# Improving a Minibinder One Step at a Time

The target is a bacterial bifunctional deaminase-reductase C-terminal domain-containing protein from Bacteroidota; the sequence shown may be one domain of it.

Target sequence: MKSKIICHMMSSVDGGLLPERLSKHFRGKSMDELGELYFQLGDNFQCDALLVGRNTLNEFFIPAIFANNNYQPTENFETHISIDEGKKTTIVLDSAGKTSYEISNDYDNNIIAILGEQVSDEYLSHLRNHNVSYLFAGKDGNDLTLAVDKLRLEFNINNLLLEGGGIINGAFLKAGLITELSLMIYPGIDGLKGAPTIFDYLGTQDELPAFGQALEYISTEVLEDGIVWIRYNFHKI

Starting binder sequence: RRFRAALLPLFDDEAELDEFLDKYGFFFVSFLYYPFFSMEVFLNNPAVRERFFDKLEERFGDSDNPVLQRLRERLFR

The two are predicted to dock like this:
């Protein structure tokens, strides 16, 4: 009925997302091993798909920038489905349609792009030619409720692992769509102002993206090397 | 995991590998995870490797790091 959305993040004690800036753990577990642990715990939720923002995609997935030639916006907002059932699925929020998939043979997964209505027919043809599925989430591509409904109704994707970054997590928080927080607290400190955080909503000073929501404790585990893994349910109040 | 064993031949010794992994290891694992690339894809696809170093430079700005320079030279030889 309603989609399950688990926000799964690792941060320092002070909430920072940049592992390379953190004070070192005194026991010496390497950062690649921490990365593997993070992704393994995420995989253990066995969600139907990963969901990430364009900034995370741009940094860690291999996209290029699609060259715009002043194309006119499309008039066709139908969902396009190109799913290989044998592959895992990554959902990307790319409202402006900036990601080029020219290196599509490098991808071992299905990709579903969440788009705004400003994209051109040429961009949609590019996505179809590279077997990228897409759906429209309102004029700006920011109607996340609509996007989640379409993922459920048209792709049969009901459980999502939201892995950030902080901006997309913030947008989902503001929309009231997150059902669970899975937070790994690494015993390190960033200490420098301006690090990205687990929820980093792009809004004005007057906005309260978490207003009307409360967290219910689920569990806490202490993992190897003193990493604290905490889980909370989200409730509207 | 297999990353250490596969990476070690590309470094002068374990200390150099440890230095790389201490700073860039989470980024490296993330870079392979999101497109579901194996270590074999990374080692055999020059476009993937080139993108890795481009994104690493964007994030860290460490083009002068001798460990990174040697790693890049060995991967694109």
């Amino acid at each position: 009925m309603k989609s399950k959305i688990i926000c799964h993040m690792m941060s320092s004690v002070d909430g920072g997302l940049l592992p390379e800036r953190l004070s070192k753990h005194f026991r010496g577990k390497s950062m690649d091993e921490l990365g593997e642990l993070y992704f393994q715990l995420g995989d253990n939720f066995q969600c139907d798909a990963l969901l990430v923002g364009r900034n995370t995609l741009n940094e860690f997935f291999i996209p290029a920038i699609f060259a715009n030639n002043n194309y006119q916006p499309t008039e066709n907002f139908e969902t396009h489905i190109s799913i290989d059932e044998g592959k895992k699925t990554t959902i990307v929020l790319d409202s402006a349609g900036k990601t080029s998939y020219e290196i599509s043979n490098d991808y071992d997964n299905n990709i579903i792009a969440i788009l705004g209505e400003q994209v051109s027919d040429e961009y949609l043809s590019h996505l179809r030619n590279h077997n990228v599925s897409y759906l429209f989430a309102g004029k700006d591509g920011n109607d996340l409720t609509l996007a989640v409904d379409k993922l459920r109704l048209e792709f049969n994707i009901n459980n999502l692992l939201l892995e950030g970054g902080g901006i997309i997590n913030g947008a989902f928080l503001k929309a009231g769509l997150i059902t669970e927080l899975s937070l790994m607290i690494y015993p390190g400190i960033d200490g420098l102002k301006g690090a990205p955080t687990i929820f980093d909503y792009l809004g004005t000073q007057d906005e309260l993206p978490a207003f009307g929501q409360a967290l219910e404790y689920i569990s806490t585990e202490v993992l190897e090397d003193g990493i604290v893994w905490i889980r909370y349910n989200f409730h509207k109040i | 995991r297999r990353f250490r064993a596969a990476l070690l031949p590309l470094f002068d010794d374990e200390a150099e590998l440890d230095e790389f992994l201490d700073k860039y290891g989470f980024f490296f694992v993330s870079f392979l995870y999101y497109p579901f690339f194996s270590m074999e894809v990374f080692l055999n696809n020059p476009a993937v490797r080139e993108r890795f170093f481009d994104k690493l430079e964007e994030r860290f700005g460490d083009s002068d790091n001798p460990v990174l320079q040697r790693l890049r030279e060995r991967l694109f030889r």

Every structure and every binding outcome described here was computed by a model, not measured in a laboratory.

## Step 1: S30P and F37G

The first step paired S30P, in the binder's second helix, with F37G, in the loop after it. Predicted affinity was lower than for the starting design, which remained the current lead. S30 had rested against target residues F39 and F60; P30 touched F60 and F61 instead. F37 had lain against target Y107, and G37 kept only faint contact with F61 and D108. The loss of an aromatic side chain at 37 may have contributed, but the two mutations were not separated.

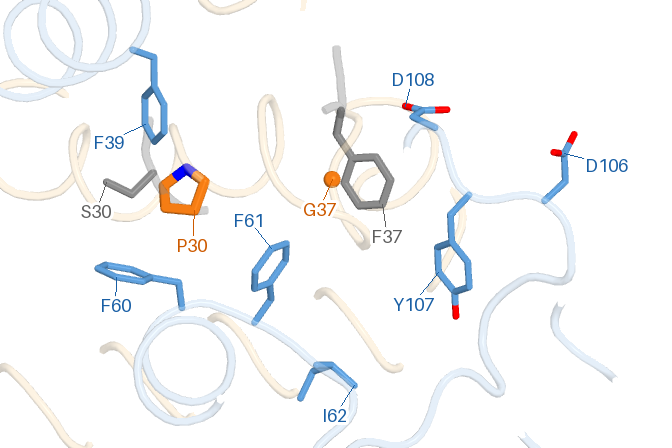
Close-up of S30P and F37G near target residues F39, F60, F61 and Y107, with the old side chains gray, the new ones orange and the target's residues blue. Only one of the repeated predictions is pictured each time, with dashes for its possible hydrogen bonds; the text counts only contacts that most of the models share.

## Step 2: F26D

The mutation F26D, in helix 2, gave a far lower predicted affinity, and the current lead was unchanged. F26 had sat among target residues M10, P19, M31, L34 and G35, a largely nonpolar setting. With D26 the model no longer placed the binder with any confidence, so there were no new contacts to compare. A likely reason is that a charged side chain is poorly suited to surroundings that had held a phenyl ring.

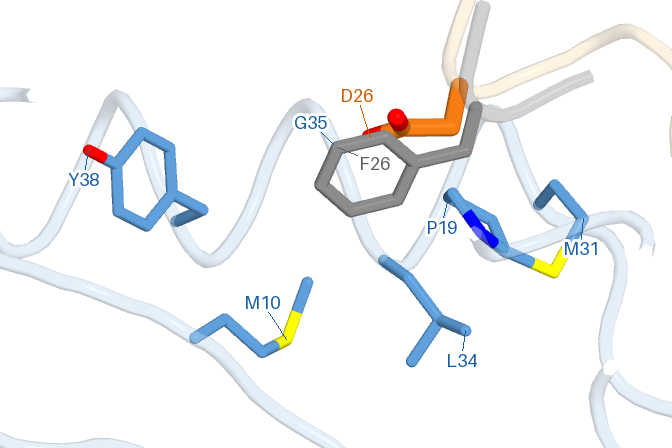
Close-up of F26D with target residues M10, P19, M31, L34, G35 and Y38.

## Step 3: R59Q

R59Q, in helix 4, was predicted to bind less tightly than the current lead, and it was not carried forward. R59 had formed salt bridges with two acidic target residues, E20 and E59. Q59 kept a hydrogen bond to E20 and still touched E59, but it is uncharged and could form no salt bridge. That loss of charge pairing probably explains the lower prediction, although contacts of F26 with target L34 and of Y34 with target E163 also disappeared.

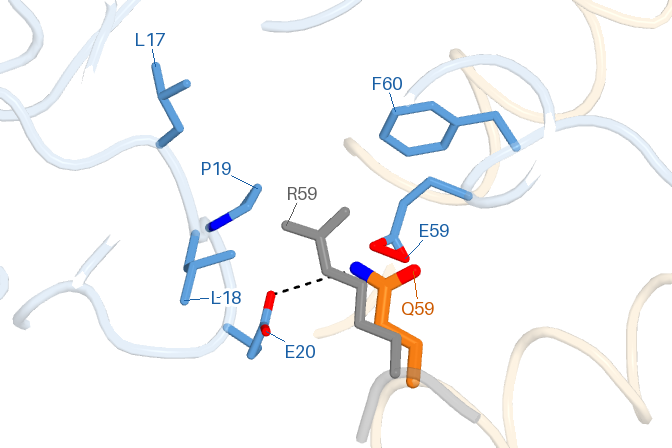
Close-up of R59Q with target residues E20, E59 and F60 among those drawn.

## Step 4: R51L

Also in helix 4, R51L raised the predicted affinity and became the current lead. R51 had lain against target I62, whereas L51 settled against F61 and P63. A nonpolar side chain plausibly suits this nonpolar patch better than a charged one. Nearby, Y34 gained contact with F61, P35 gained contact with Y107, and the side chain of K55 added a hydrogen bond to the backbone of I62.

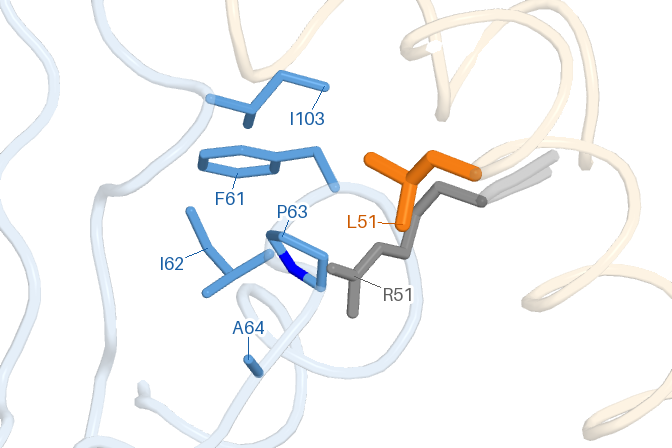
Close-up of R51L with target residues F61, I62 and P63 among those drawn.

## Step 5: F31N

With L51 in place, F31N in helix 2 came out with lower predicted affinity, so the current lead stood. Both F31 and N31 touched target F60, but asparagine offers a small polar group where there had been an aromatic ring, which is probably a poorer match for a phenylalanine. The N-terminal loop gained contacts, including a salt bridge between R4 and target D32. Against that, Y34 lost its contact with T56 and its backbone hydrogen bonds to T90 and N109.

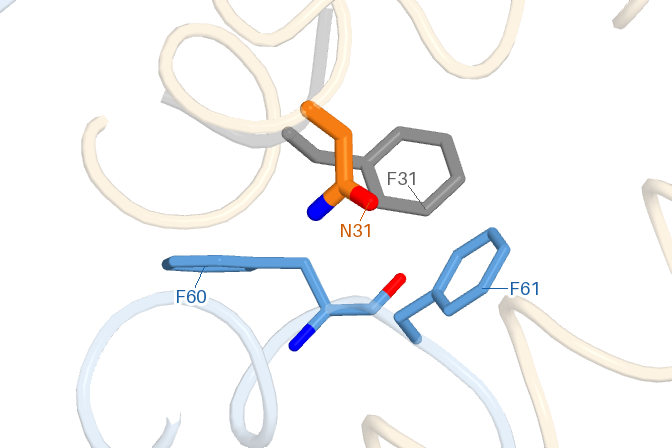
Close-up of F31N with target residues F60 and F61.

## Step 6: F3H

F3H, in the N-terminal loop, left predicted affinity about the same, and the current lead was kept. F3 had rested against target E36. H3 touched both D32 and E36 and formed hydrogen bonds to both. Histidine's polarity suits these acidic neighbors, yet the extra hydrogen bonds brought no clear predicted gain, and the contacts do not show why.

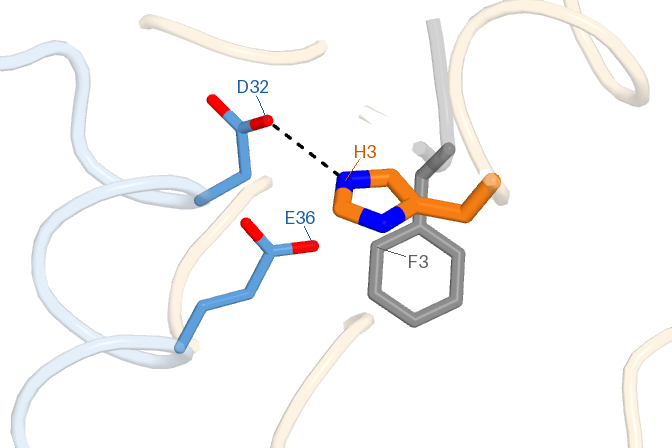
Close-up of F3H with target residues D32 and E36.

## Step 7: V29N and S30V

Two neighbors in helix 2 changed together, V29N and S30V, and predicted affinity was lower; neither mutation was carried forward. V29 had rested against target D32, G35, E36 and F39, while N29 only grazed E36 and F39. V30 kept the contacts of S30 with F39 and F60. The weakened contact at 29 is a plausible cause, but the pair was not separated. The salt bridge between D22 and target K24 was also lost.

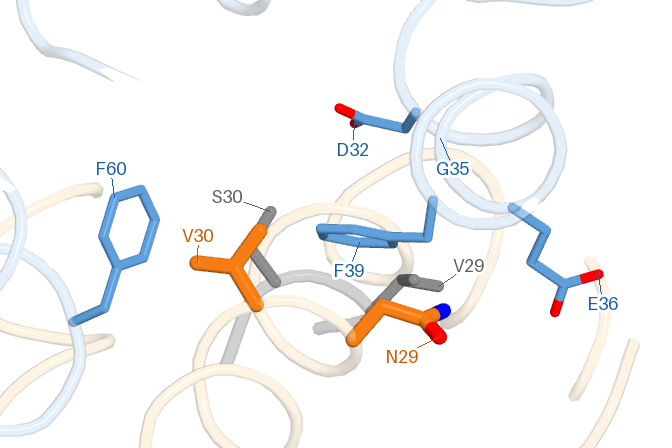
Close-up of V29N and S30V with target residues D32, G35, E36, F39 and F60.

## Step 8: R1S and E57L

This step combined R1S, at the start of the N-terminal loop, with E57L in helix 4. Predicted affinity was higher, and the double mutant became the current lead. R1 had formed a salt bridge with target E36 and also touched E33. S1 instead formed a hydrogen bond to D32 and lay against D32 and E36. Neither E57 nor L57 held a steady contact with the target. The contacts do not explain the gain, since a salt bridge was given up, and the credit cannot be divided between the two mutations.

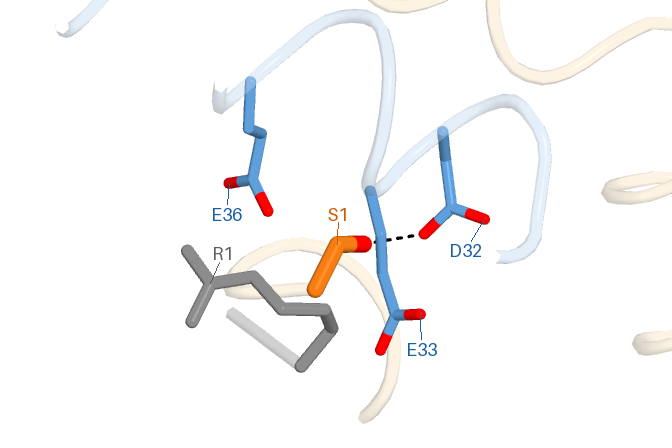
Close-up of R1S with target residues D32, E33 and E36.

## Step 9: D22Y and P35Q

D22Y in helix 2 and P35Q in the loop that follows it were made together, and the result was a lower predicted affinity than the current lead's. D22 had paired its negative charge with target K24; Y22 still touched that lysine but carried no charge to pair with it. Q35 kept the contact with F61 and added a side-chain hydrogen bond to that residue's backbone. Loss of the salt bridge may have mattered, but position 35 could equally have been responsible.

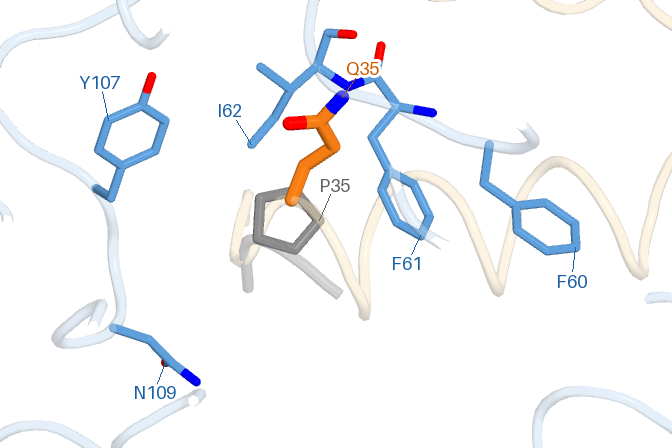
Close-up of P35Q with target residues F60, F61, I62, Y107 and N109.

## Step 10: S30L

S30L, this time a single mutation in helix 2, lowered predicted affinity, and S30 was retained. S30 had touched target F39; L30 reached both F39 and F60. More nonpolar contact therefore did not bring tighter predicted binding. The bulkier side chain may fit less well here, though the listed contacts do not prove it. Elsewhere, K55 lost its contact with I62.

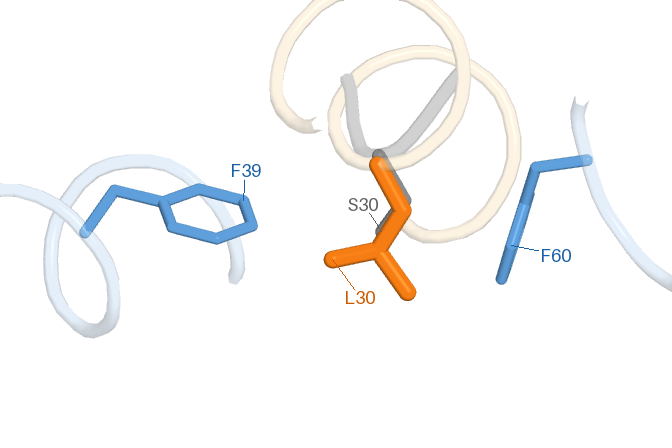
Close-up of S30L with target residues F39 and F60.

## Step 11: F36L and A47F

F36L, in the loop after helix 2, was paired with A47F in helix 4. Predicted affinity was about the same, and the current lead did not change. L36 touched the same target residues as F36 had: K88, D108 and N109. F47, like A47, made only slight contact with I103. With these contacts so little altered, a near-neutral result is unsurprising, though opposing effects of the two mutations cannot be excluded.

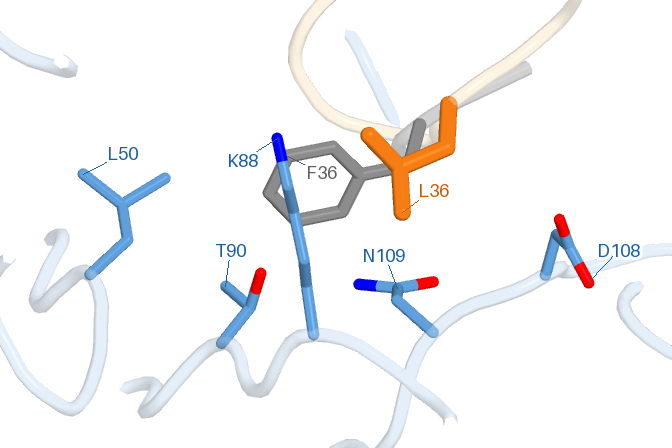
Close-up of F36L with target residues L50, K88, T90, D108 and N109.

## Step 12: F36G

At the same loop position, F36G gave a higher predicted affinity and became the current lead. The side-chain contacts with target K88, D108 and N109 were gone, replaced by a backbone-to-backbone hydrogen bond with D108. Y33 and Y34 each gained a backbone hydrogen bond to N109, and Y33 also touched D43. With no bulky side chain, glycine may have let the backbone engage the target more fully.

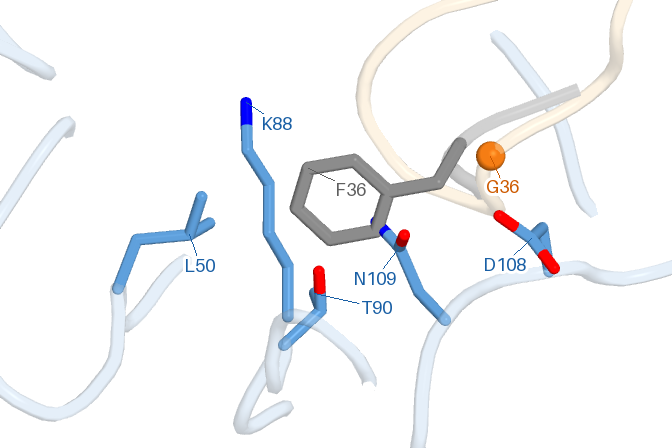
Close-up of F36G with target residues L50, K88, T90, D108 and N109.

## Step 13: P35V

P35V, next to the new glycine, had lower predicted affinity, and the current lead held. P35 had rested against target F61 and Y107, with backbone-to-backbone hydrogen bonds to D108 and N109. V35 kept both side-chain contacts and added F60, but those backbone bonds disappeared. Their loss is a reasonable explanation, as side-chain contact had not diminished.

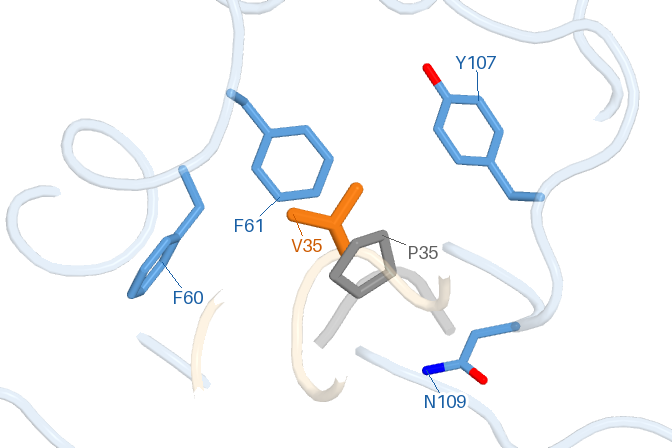
Close-up of P35V with target residues F60, F61, Y107 and N109.

## Step 14: K55R

Swapping one positive side chain for another in helix 4, K55R left predicted affinity about the same and was not adopted. The side chain of K55 had formed hydrogen bonds to the backbones of target N58 and I62 and had lain against E59. R55 kept the bond to N58 and the contact with E59, lost the bond to I62 and touched P63. Keeping the positive charge beside E59 may account for the small effect.

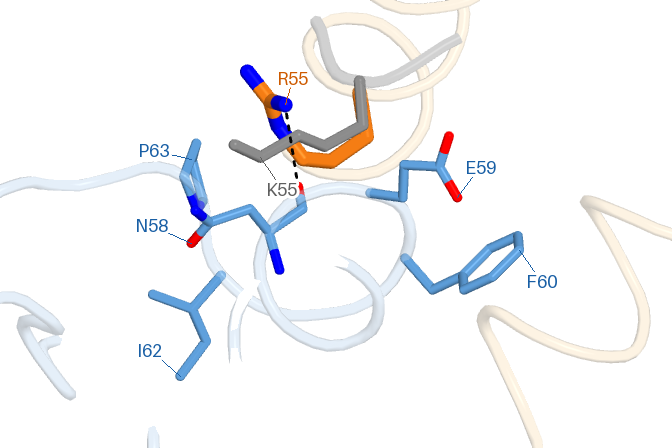
Close-up of K55R with target residues N58, E59, F60, I62 and P63.

## Step 15: R2E

R2E reversed a charge in the N-terminal loop, yet predicted affinity stayed about the same, and R2 was kept. R2 had formed a salt bridge with target E36 as well as a backbone hydrogen bond to it. E2 made only glancing contact with E36, as might be expected of two negative charges. The prediction evidently gave this salt bridge little weight, for reasons the contacts do not reveal.

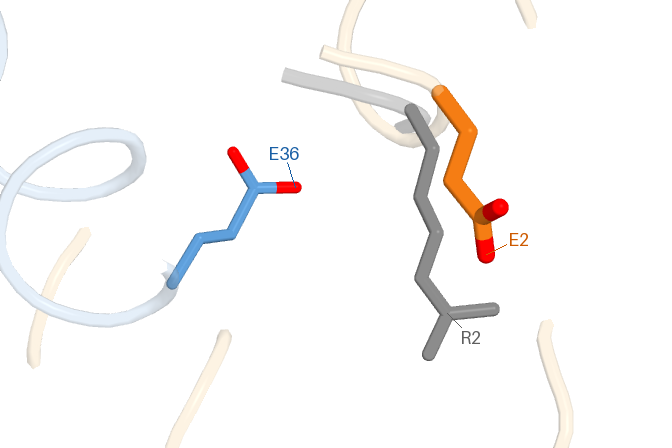
Close-up of R2E with target residue E36.

## Step 16: K23R and Y34R

K23R and Y34R, both in helix 2, together lowered predicted affinity, and the current lead was unchanged. K23 had no steady target contact, and R23 only brushed E20. Y34 had touched F39, L50, V52, T56 and F61, with a hydrogen bond to E163 and backbone bonds to T90 and N109. R34 formed a salt bridge with E163 but lost contact with V52 and F61 and the bond to T90. An aromatic side chain probably suits this mostly nonpolar setting better, though the mutations were not tested apart.

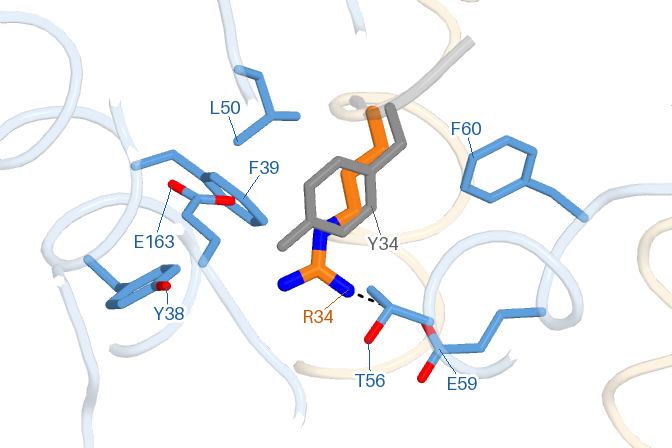
Close-up of Y34R with target residues F39, L50, T56, F60 and E163 among those drawn.

## Step 17: P35Y

P35Y returned to the loop after helix 2 and was predicted to bind more weakly than the current lead. Y35 lay against target F60, F61 and Y107, so aromatic contact was plentiful. As with P35V, however, the backbone-to-backbone hydrogen bonds with D108 and N109 were lost, which again may outweigh the added side-chain contact.

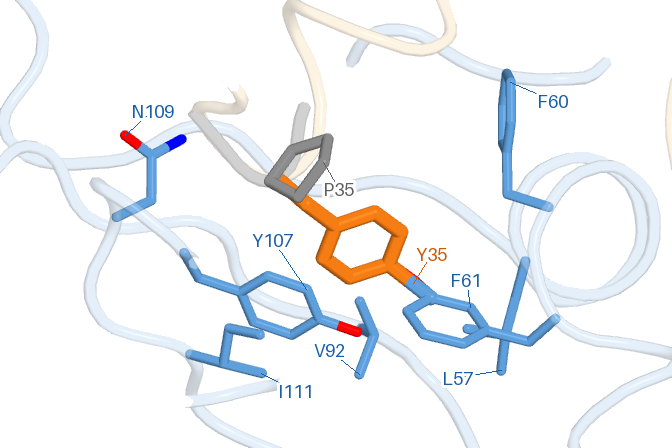
Close-up of P35Y with target residues F60, F61, Y107 and N109 among those drawn.

## Step 18: G25N

G25N, in helix 2, produced a far lower predicted affinity and was not carried forward. G25 had only skimmed target M31 and D32. N25 touched E33 and formed side-chain hydrogen bonds to the backbones of D32 and E33, yet S1 lost its contacts with D32 and E36, and D22 came close to the like-charged E33. The larger side chain may have disturbed a tight fit, but the contacts alone do not explain so large a drop.

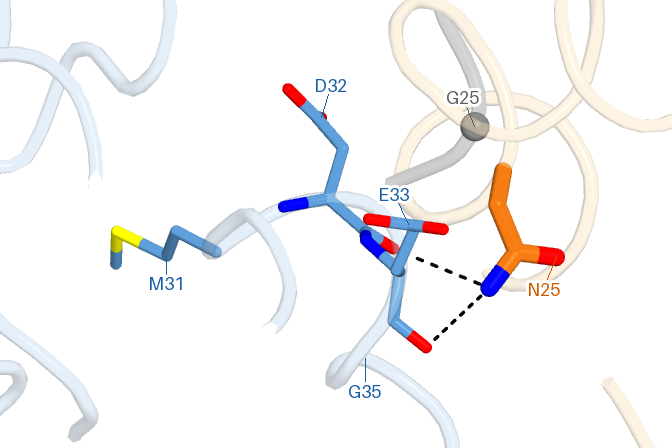
Close-up of G25N with target residues M31, D32, E33 and G35.

## The design after the last step

The overall best design was the one reached at step 12, carrying R1S, F36G, R51L and E57L. Its predicted affinity was far higher than the starting design's, and the model placed its interface with confidence.

Final binder sequence: SRFRAALLPLFDDEAELDEFLDKYGFFFVSFLYYPGFSMEVFLNNPAVRELFFDKLLERFGDSDNPVLQRLRERLFR

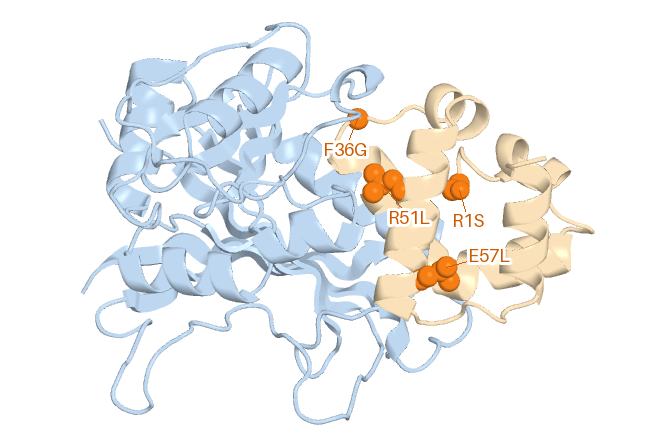
The whole final complex, with the target pale blue, the binder pale orange and the side chains that differ from the start shown as orange spheres.

## What this target wants from a binder

The predictions favor a helix 2 that presents nonpolar and aromatic side chains. Position 26 calls for a large nonpolar residue such as phenylalanine among M10, M31, L34, G35 and Y38; aspartate there was strongly disfavored. Position 31 favors an aromatic ring against F60 over asparagine. Y34 looks valuable, though its replacement was tested only alongside K23R. Position 25 favors glycine, and position 30 favors small serine over leucine.

In the loop that follows, the predictions favor proline at 35, where valine and tyrosine each did worse alone and glutamine did worse in a pair. At 36 they favor glycine, whose backbone bonds to D108. In helix 4, leucine at 51 suits F61 and P63, and arginine at 59 suits the acidic pair E20 and E59.

Other positions appear tolerant: F3H, R2E and K55R changed little. The benefit of R1S with E57L remains undivided, as do the penalties seen with V29N, D22Y and F37G, each made alongside another mutation.

What to avoid, on these predictions, is charge in the pocket around position 26, bulk at 25 and 30, and loss of the positive charge at 59. Added contacts are no guarantee either: S30L, P35Y and G25N all gained some and were still predicted to bind less tightly.